A binder for this site on the HMA domain-containing protein from Pseudobdellovibrionaceae has to cover a chemically mixed surface. A cysteine-bearing loop runs into a helix, and methionines lie among histidines, charged side chains and exposed backbone, so nonpolar packing must be reconciled with hydrogen bonding. The binder is a nanobody, and all its structures and changes in binding are computed, with nothing measured.

Target sequence: MKSVLIALTIFSSAAFAETTTFTVEGMHCSGCKHMISEKVCKNEKLTADIESCNVSITNMKKQTGKVVLVSKKDKKIDLAEAKKSISAAGEEYKVTKEETK

Starting nanobody: QVQLQESGGGLVQAGGSLRLSCAASGTIPSIYASGWYRQAPGKEREFVAAITSGGRTIYADSVKGRFTISRDNAKNTVYLQMNSLKPEDTAVYYCAVEIFYGDSYLAIEYWGQGTQVTVSS

Predicted complex (target, then binder):
């Protein structure tokens, strides 16, 4: 007597999105924020993988800000290209921290 | 309060030039930065150019080499010289200034009412 075990496999797709935060020095004013946003958030090499892209100034007197990239589910953002885009916005912009969760 | 008045907009043929002015009035602390923005019908407002109190300038890629921002601190006025104008430059142009108050680490932003620039082909 052979028992046939029918394993009902429930496939749950887990979609993973990564959030990367760059700390950027050299953000003097709202113009800096806008330039970096144009170079990063509208970069065609990045936009296919990005769910959201936010550039903000955290302290104008210290000239610090953040670039926050959220990937699309199961996509990876090309972080080297993102950093290259920040630097391409101007020589004064320096990424001093990168954190991916 | 700070009031901003733009002037110098109008109709110009492609390849032409315009100079926009933005005069600040009222009780004005030191202006930290001044800038120009534009909005075409059906599009989001976009950055054009900025100048800091230290004289550093920033330009959108679409206007680099054609537009020049400058200011006259004695008159509290910022200028945008627009050369080699294209139909794509057609928009309402707004000036904005950033002013620090007290110990704030972020500036307060004041906006003008805008001036129309129309570039015909």
């Amino acid at each position: 007597m052979k028992s046939v075990l029918i394993a009902l496999t429930i496939f749950s797709s887990a979609a993973f999105a990564e959030t990367t935060t760059f700390t950027v020095e050299g953000m003097h004013c709202s113009g800096c924020k806008h330039m970096i946003s144009e170079k990063v958030c509208k970069n065609e090499k990045l936009t296919a993988d990005i769910e959201s892209c936010n550039v903000s100034i955290t302290n104008m007197k210290k000239q610090t800000g953040k670039v926050v990239l959220v990937s699309k589910k199961d996509k990876k953002i090309d972080l080297a290209e993102a950093k290259k885009s920040i630097s391409a916005a101007g020589e004064e912009y320096k990424v001093t921290k990168e954190e991916t969760k | 309060q700070v009031q901003l008045q733009e002037s110098g907009g109008g109709l110009v043929q492609a390849g032409g030039s315009l100079r926009l002015s933005c005069a600040a009035s009222g009780t004005i602390p030191s202006i930290y930065a001044s800038g120009w923005y534009r909005q075409a019908p059906g599009k989001e407002r976009e950055f054009v150019a900025a100048i800091t109190s230290g004289g550093r300038t920033i330009y959108a890629d679409s206007v680099k080499g054609r537009f020049t921002i400058s200011r006259d601190n004695a008159k509290n006025t910022v200028y945008l010289q627009m050369n080699s104008l294209k139909p794509e430059d057609t928009a309402v142009y707004y000036c904005a200034v950033e002013i620090f108050y007290g110990d704030s680490y972020l500036a307060i932003e004041y906006w003008g009412q805008g001036t129309q620039v129309t570039v015909s082909s």

Numbering is sequential along each chain and follows no antibody scheme. Each mutant is made from, and compared with, the best design so far, called the parent.

The first mutant combines S104Y and L106H in CDR3. In the parent, the backbone of S104 hydrogen-bonds to target K61, and L106 packs against target I57 and M60. The pair is predicted to reduce affinity. Both new residues only graze M60. Losing the hydrogen bond or the leucine's nonpolar fit could be responsible, but the effects cannot be separated.

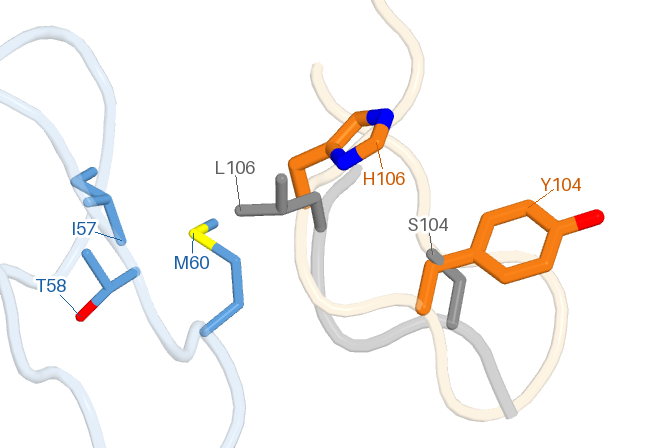
S104Y and L106H near target I57, T58 and M60, with old side chains gray, new ones orange and target residues blue. Here and below, any dashes link polar atoms that lie close in one sampled model; a bond that most other predictions lack is treated as absent in the text.

E98S shortens a CDR3 glutamate that hydrogen-bonds to both the side chain and the backbone of target S30. In the model, this seems to hurt binding badly. No reliable bound arrangement emerges. S30 lies at the start of a helix, where backbone NH groups often welcome a carboxylate, and a small neutral serine probably cannot substitute.

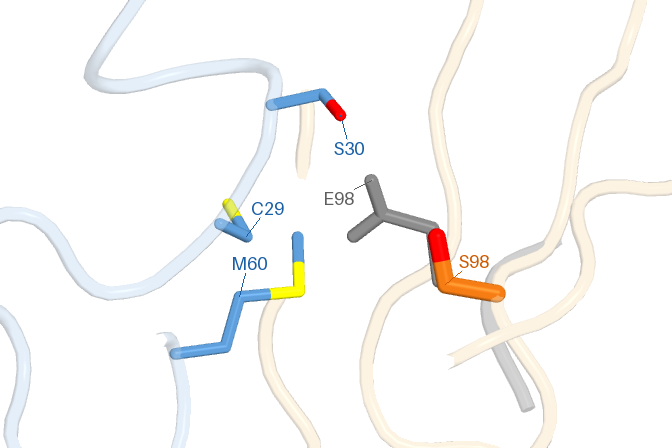
E98S overlaid on the parent's pose, with target C29, S30 and M60.

S104P places proline at the CDR3 position whose backbone bonds to target K61. With this swap, the binder's predicted hold loosens. Proline rests against K61 without the hydrogen bond, and neighboring Y105 loses its backbone bond to target M60. Despite some new packing elsewhere, the rigid ring probably disturbs the loop's backbone pairing.

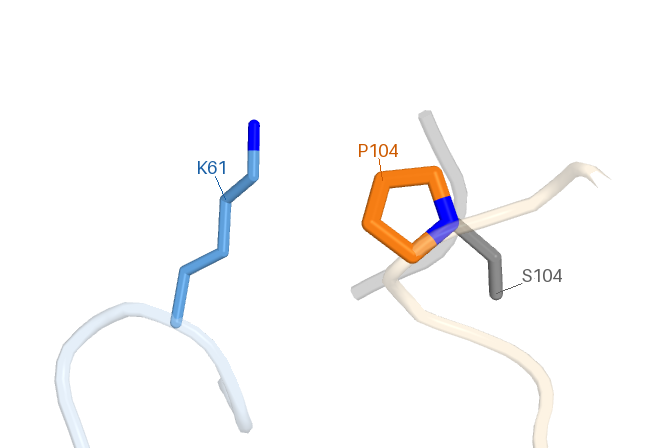
S104P beside target K61.

R56H and E98V together replace a CDR2 arginine lying against target H28 and the glutamate bonded to target S30. This mutant is expected to bind far less avidly than the parent. Its placement on the target is uncertain. Valine's inability to hydrogen-bond through its side chain is a plausible cause, although R56H may contribute.

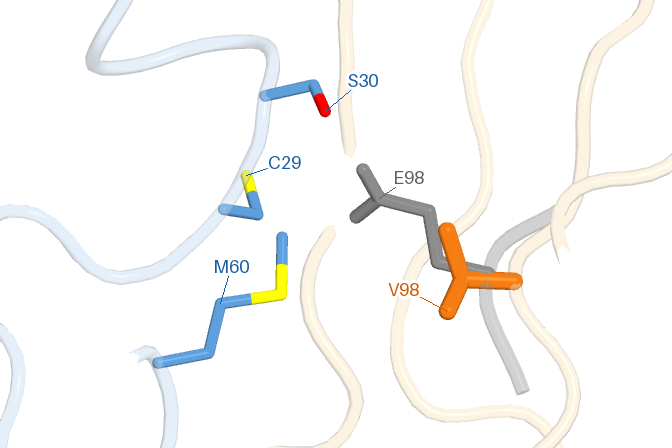
E98V overlaid on the parent's pose, with target C29, S30 and M60.

I58L and Y59W alter adjacent CDR2 residues. I58 packs against target G31, C32 and M35, whereas Y59 only brushes M35. The computation classes the pair as affinity-enhancing, and it becomes the parent. L58 meets target H28, G31 and C32, while W59 remains peripheral. Binder F47, E98 and A107 gain packing against target M35, S30 and M60, respectively. The interface may settle more snugly, but neither swap can be credited alone.

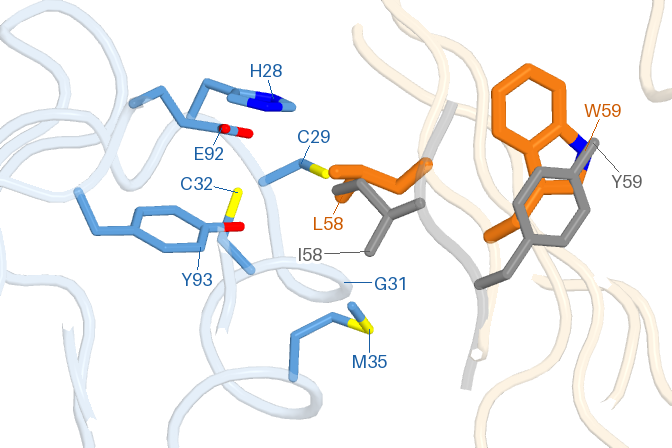
I58L and Y59W with target H28, C29, G31, C32, M35, E92 and Y93.

F100L removes a CDR3 aromatic ring that lies against target M60 and K61. The swap appears binding-neutral in the model and is not kept. Leucine retains the K61 contact but leaves M60, suggesting that the ring is dispensable.

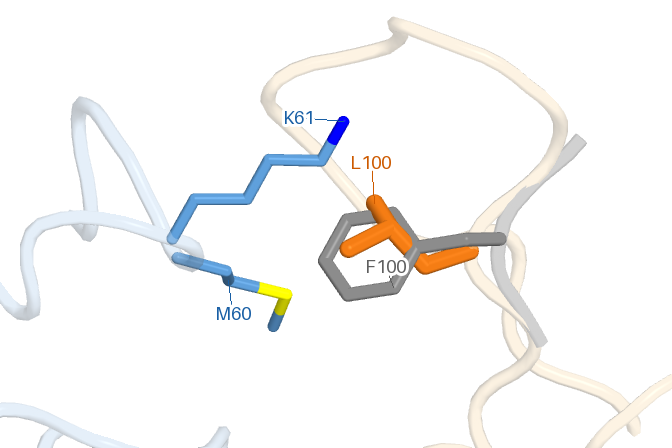
F100L beside target M60 and K61.

Y32V changes a CDR1 tyrosine that packs against target H28 and M60 and hydrogen-bonds to their backbones. The modelled grip on the target weakens. Valine keeps only the M60 packing, and although binder A33 and E98 now touch target C29, contacts made by binder T52, R56 and L106 disappear. Valine presumably lacks the reach and the hydroxyl needed to bridge these target loops.

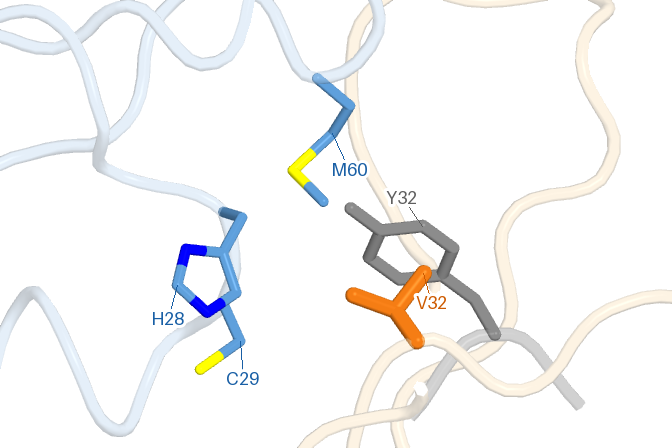
Y32V with target H28, C29 and M60.

E98I and A107P, both in CDR3, replace the glutamate bonded to target S30 and an alanine resting on target M60. By prediction, the mutant should bind much less tightly than the parent. The model finds no dependable docking position. Isoleucine cannot reproduce the carboxylate's bonds, and proline may additionally strain the loop.

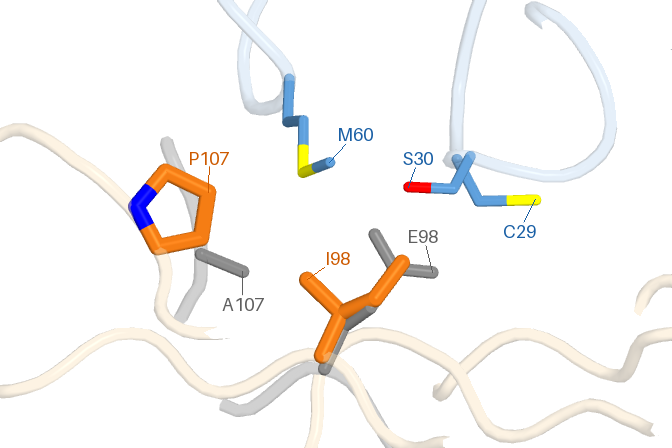
E98I and A107P overlaid on the parent's pose, with target C29, S30 and M60.

A50M enlarges a CDR2 alanine that scarcely reaches target C29. The predicted effect on affinity is neutral, so the parent stands. Methionine packs against C29, and framework Y37 gains a hydrogen bond to target S30. The contacts do not explain why these additions bring no clear benefit.

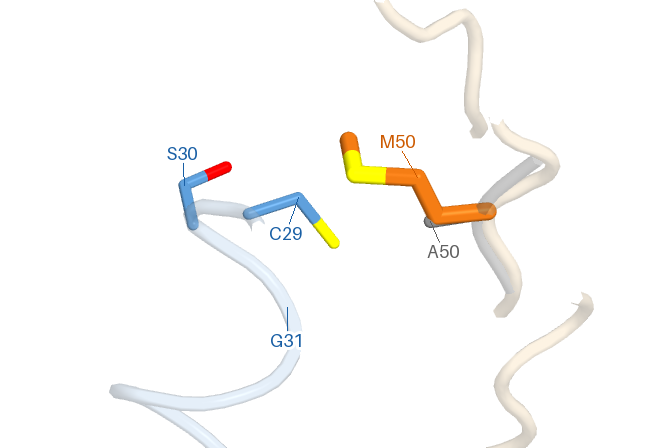
A50M with target C29, S30 and G31.

R56Y substitutes tyrosine for the CDR2 arginine that lies against target H28. This seems to help computed binding, and the swap is carried forward. Y56 packs against target H28, C32 and E92 and hydrogen-bonds to E92, though binder Y32 loses its own H28 packing. A broad ring tipped with a hydroxyl probably suits this partly polar patch better than a flexible arginine.

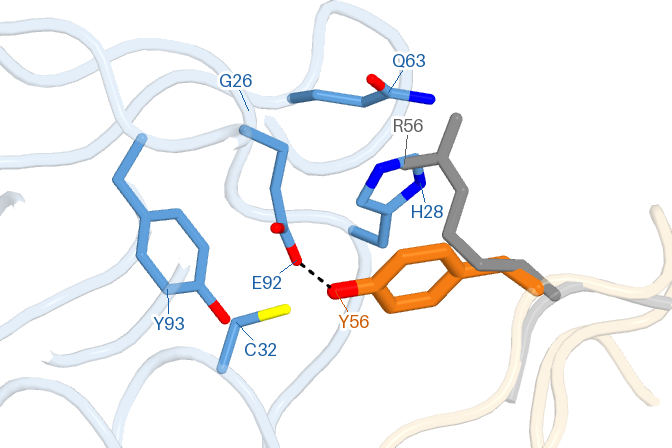
R56Y with target G26, H28, C32, Q63, E92 and Y93.

Y32L and L58Q come as a pair. In the current parent, Y32 bonds to the backbone of target H28 and packs against M60, while L58 covers target G31, C32 and M35. With both swaps, the predicted hold loosens sharply. No trustworthy complex is obtained. Removing the hydroxyl and putting an amide on a nonpolar patch could each be costly.

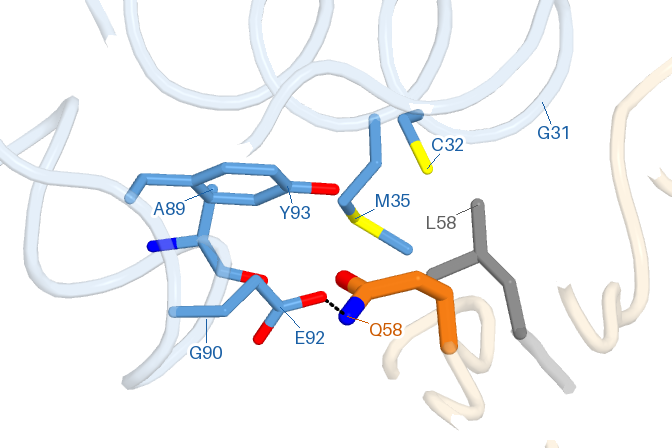
L58Q with target G31, C32, M35, A89, G90, E92 and Y93.

Y32E and E98N replace the tyrosine bonded to the target H28 backbone and the glutamate bonded to target S30. The mutant is expected to bind far more weakly than the parent. Its binding mode is unresolved. Position 32 loses its ring and position 98 its charge, and either loss might account for the result.

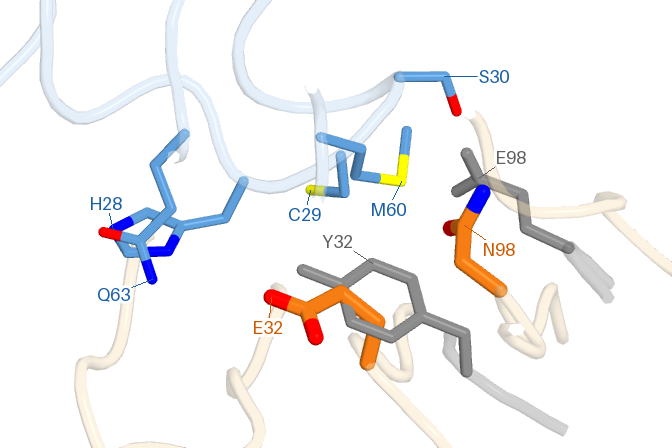
E98N and Y32E with target H28, C29, S30, M60 and Q63.

Y56G removes the CDR2 side chain that spans target H28, C32 and E92. The computed result is a large reduction in affinity. Glycine makes no stable target contact, and binder T52 also loses target C29. The tyrosine probably supports nearby packing as well as supplying its own, and glycine may make the loop more flexible.

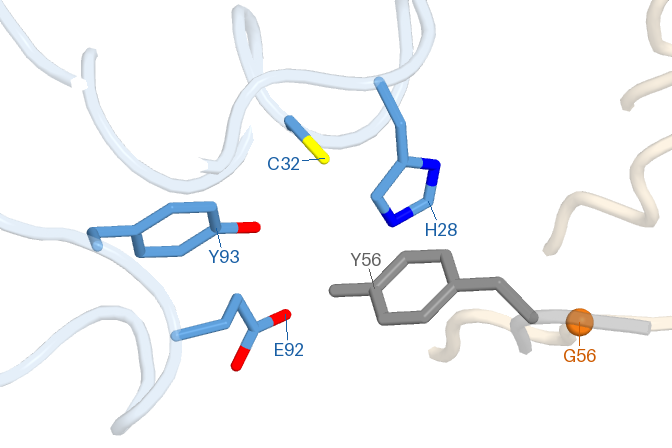
Y56G with target H28, C32, E92 and Y93.

E98H puts an imidazole in place of the carboxylate bonded to the side chain and backbone of target S30. In the model, binding appears to suffer greatly. Histidine still hydrogen-bonds to S30 and touches target M60, but the backbone bond is gone. Binder Y32 and Y37 gain hydrogen bonds, while F47, T52 and Y56 each lose some packing. Polarity alone seems insufficient here, and the charge or the backbone bond is probably what matters.

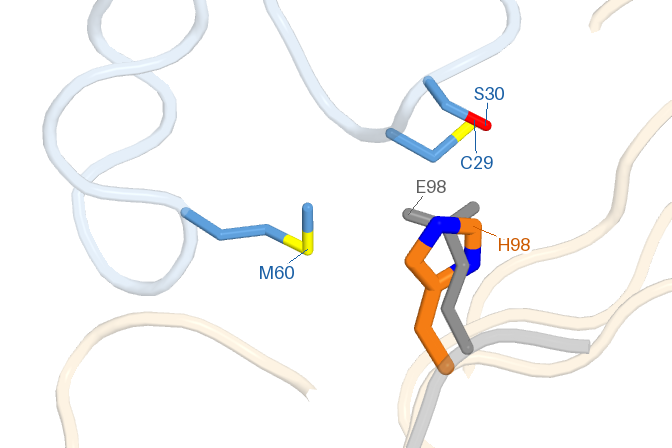
E98H with target C29, S30 and M60.

Y56N exchanges the tyrosine covering target H28, C32 and E92 for a small amide. The binder's predicted hold slackens. Asparagine only skims H28, and binder S104 loses its backbone bond to target K61. Although it can hydrogen-bond, asparagine is likely too short to reach E92 or replace the ring's surface.

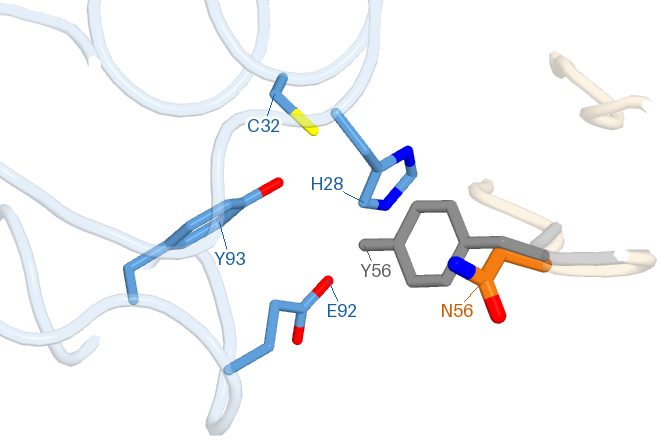
Y56N with target H28, C32, E92 and Y93.

E98D shortens the acidic side chain bonded to target S30 by one methylene. This mutant is predicted to bind more avidly than the parent and is kept. Aspartate preserves the side-chain and backbone bonds to S30 and packs against target M60. Binder A33 and E109 gain packing against target C29 and S30, and the F47 backbone bonds to target E38, while F47 leaves target H34 and L58 leaves target G31. The shorter acid may let the surfaces sit closer without sacrificing the charged anchor.

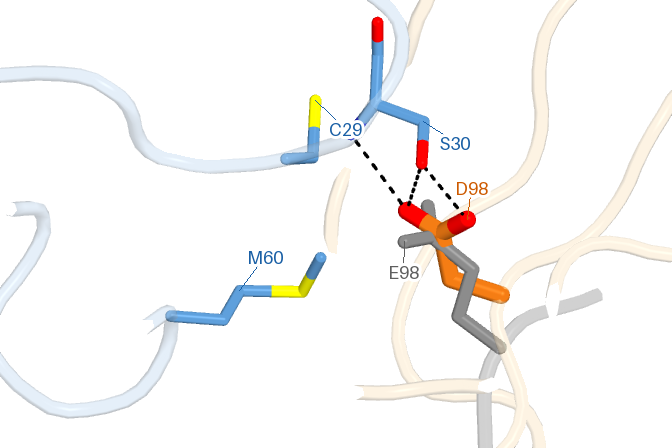
E98D with target C29, S30 and M60.

This last mutant, carrying R56Y, I58L, Y59W and E98D, is the best design overall. It has a confidently modelled interface and is predicted to bind far better than the starting nanobody.

Final nanobody: QVQLQESGGGLVQAGGSLRLSCAASGTIPSIYASGWYRQAPGKEREFVAAITSGGYTLWADSVKGRFTISRDNAKNTVYLQMNSLKPEDTAVYYCAVDIFYGDSYLAIEYWGQGTQVTVSS

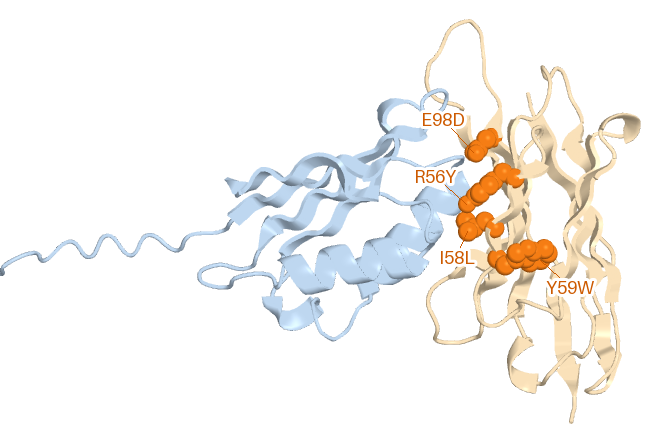
The whole final complex, with the target pale blue, the binder pale orange and side chains that differ from the start as orange spheres.

The predictions favor a carboxylate at binder position 98, preferably aspartate, directed at target S30 and its backbone. They also favor tyrosine at 56 to span target H28, C32 and E92, and tyrosine at 32 to link the target H28 backbone with M60. Leucine at 58 suits the nonpolar patch at target C32 and M35, though its benefit is seen only together with W59. In CDR3, the preferred arrangement preserves the backbone bonds from S104 and Y105 to target K61 and M60, with nonpolar L106 against target I57. Binder E44, D61 and E109 form salt bridges with target K42, K39 and K33, respectively, but their contributions are untested. Leucine at 100 and methionine at 50 are tolerated without clear gain. On this computed evidence, the swaps to avoid are those that remove the acid at 98, put small residues at 32 or 56, or disturb the backbone pairing around 104.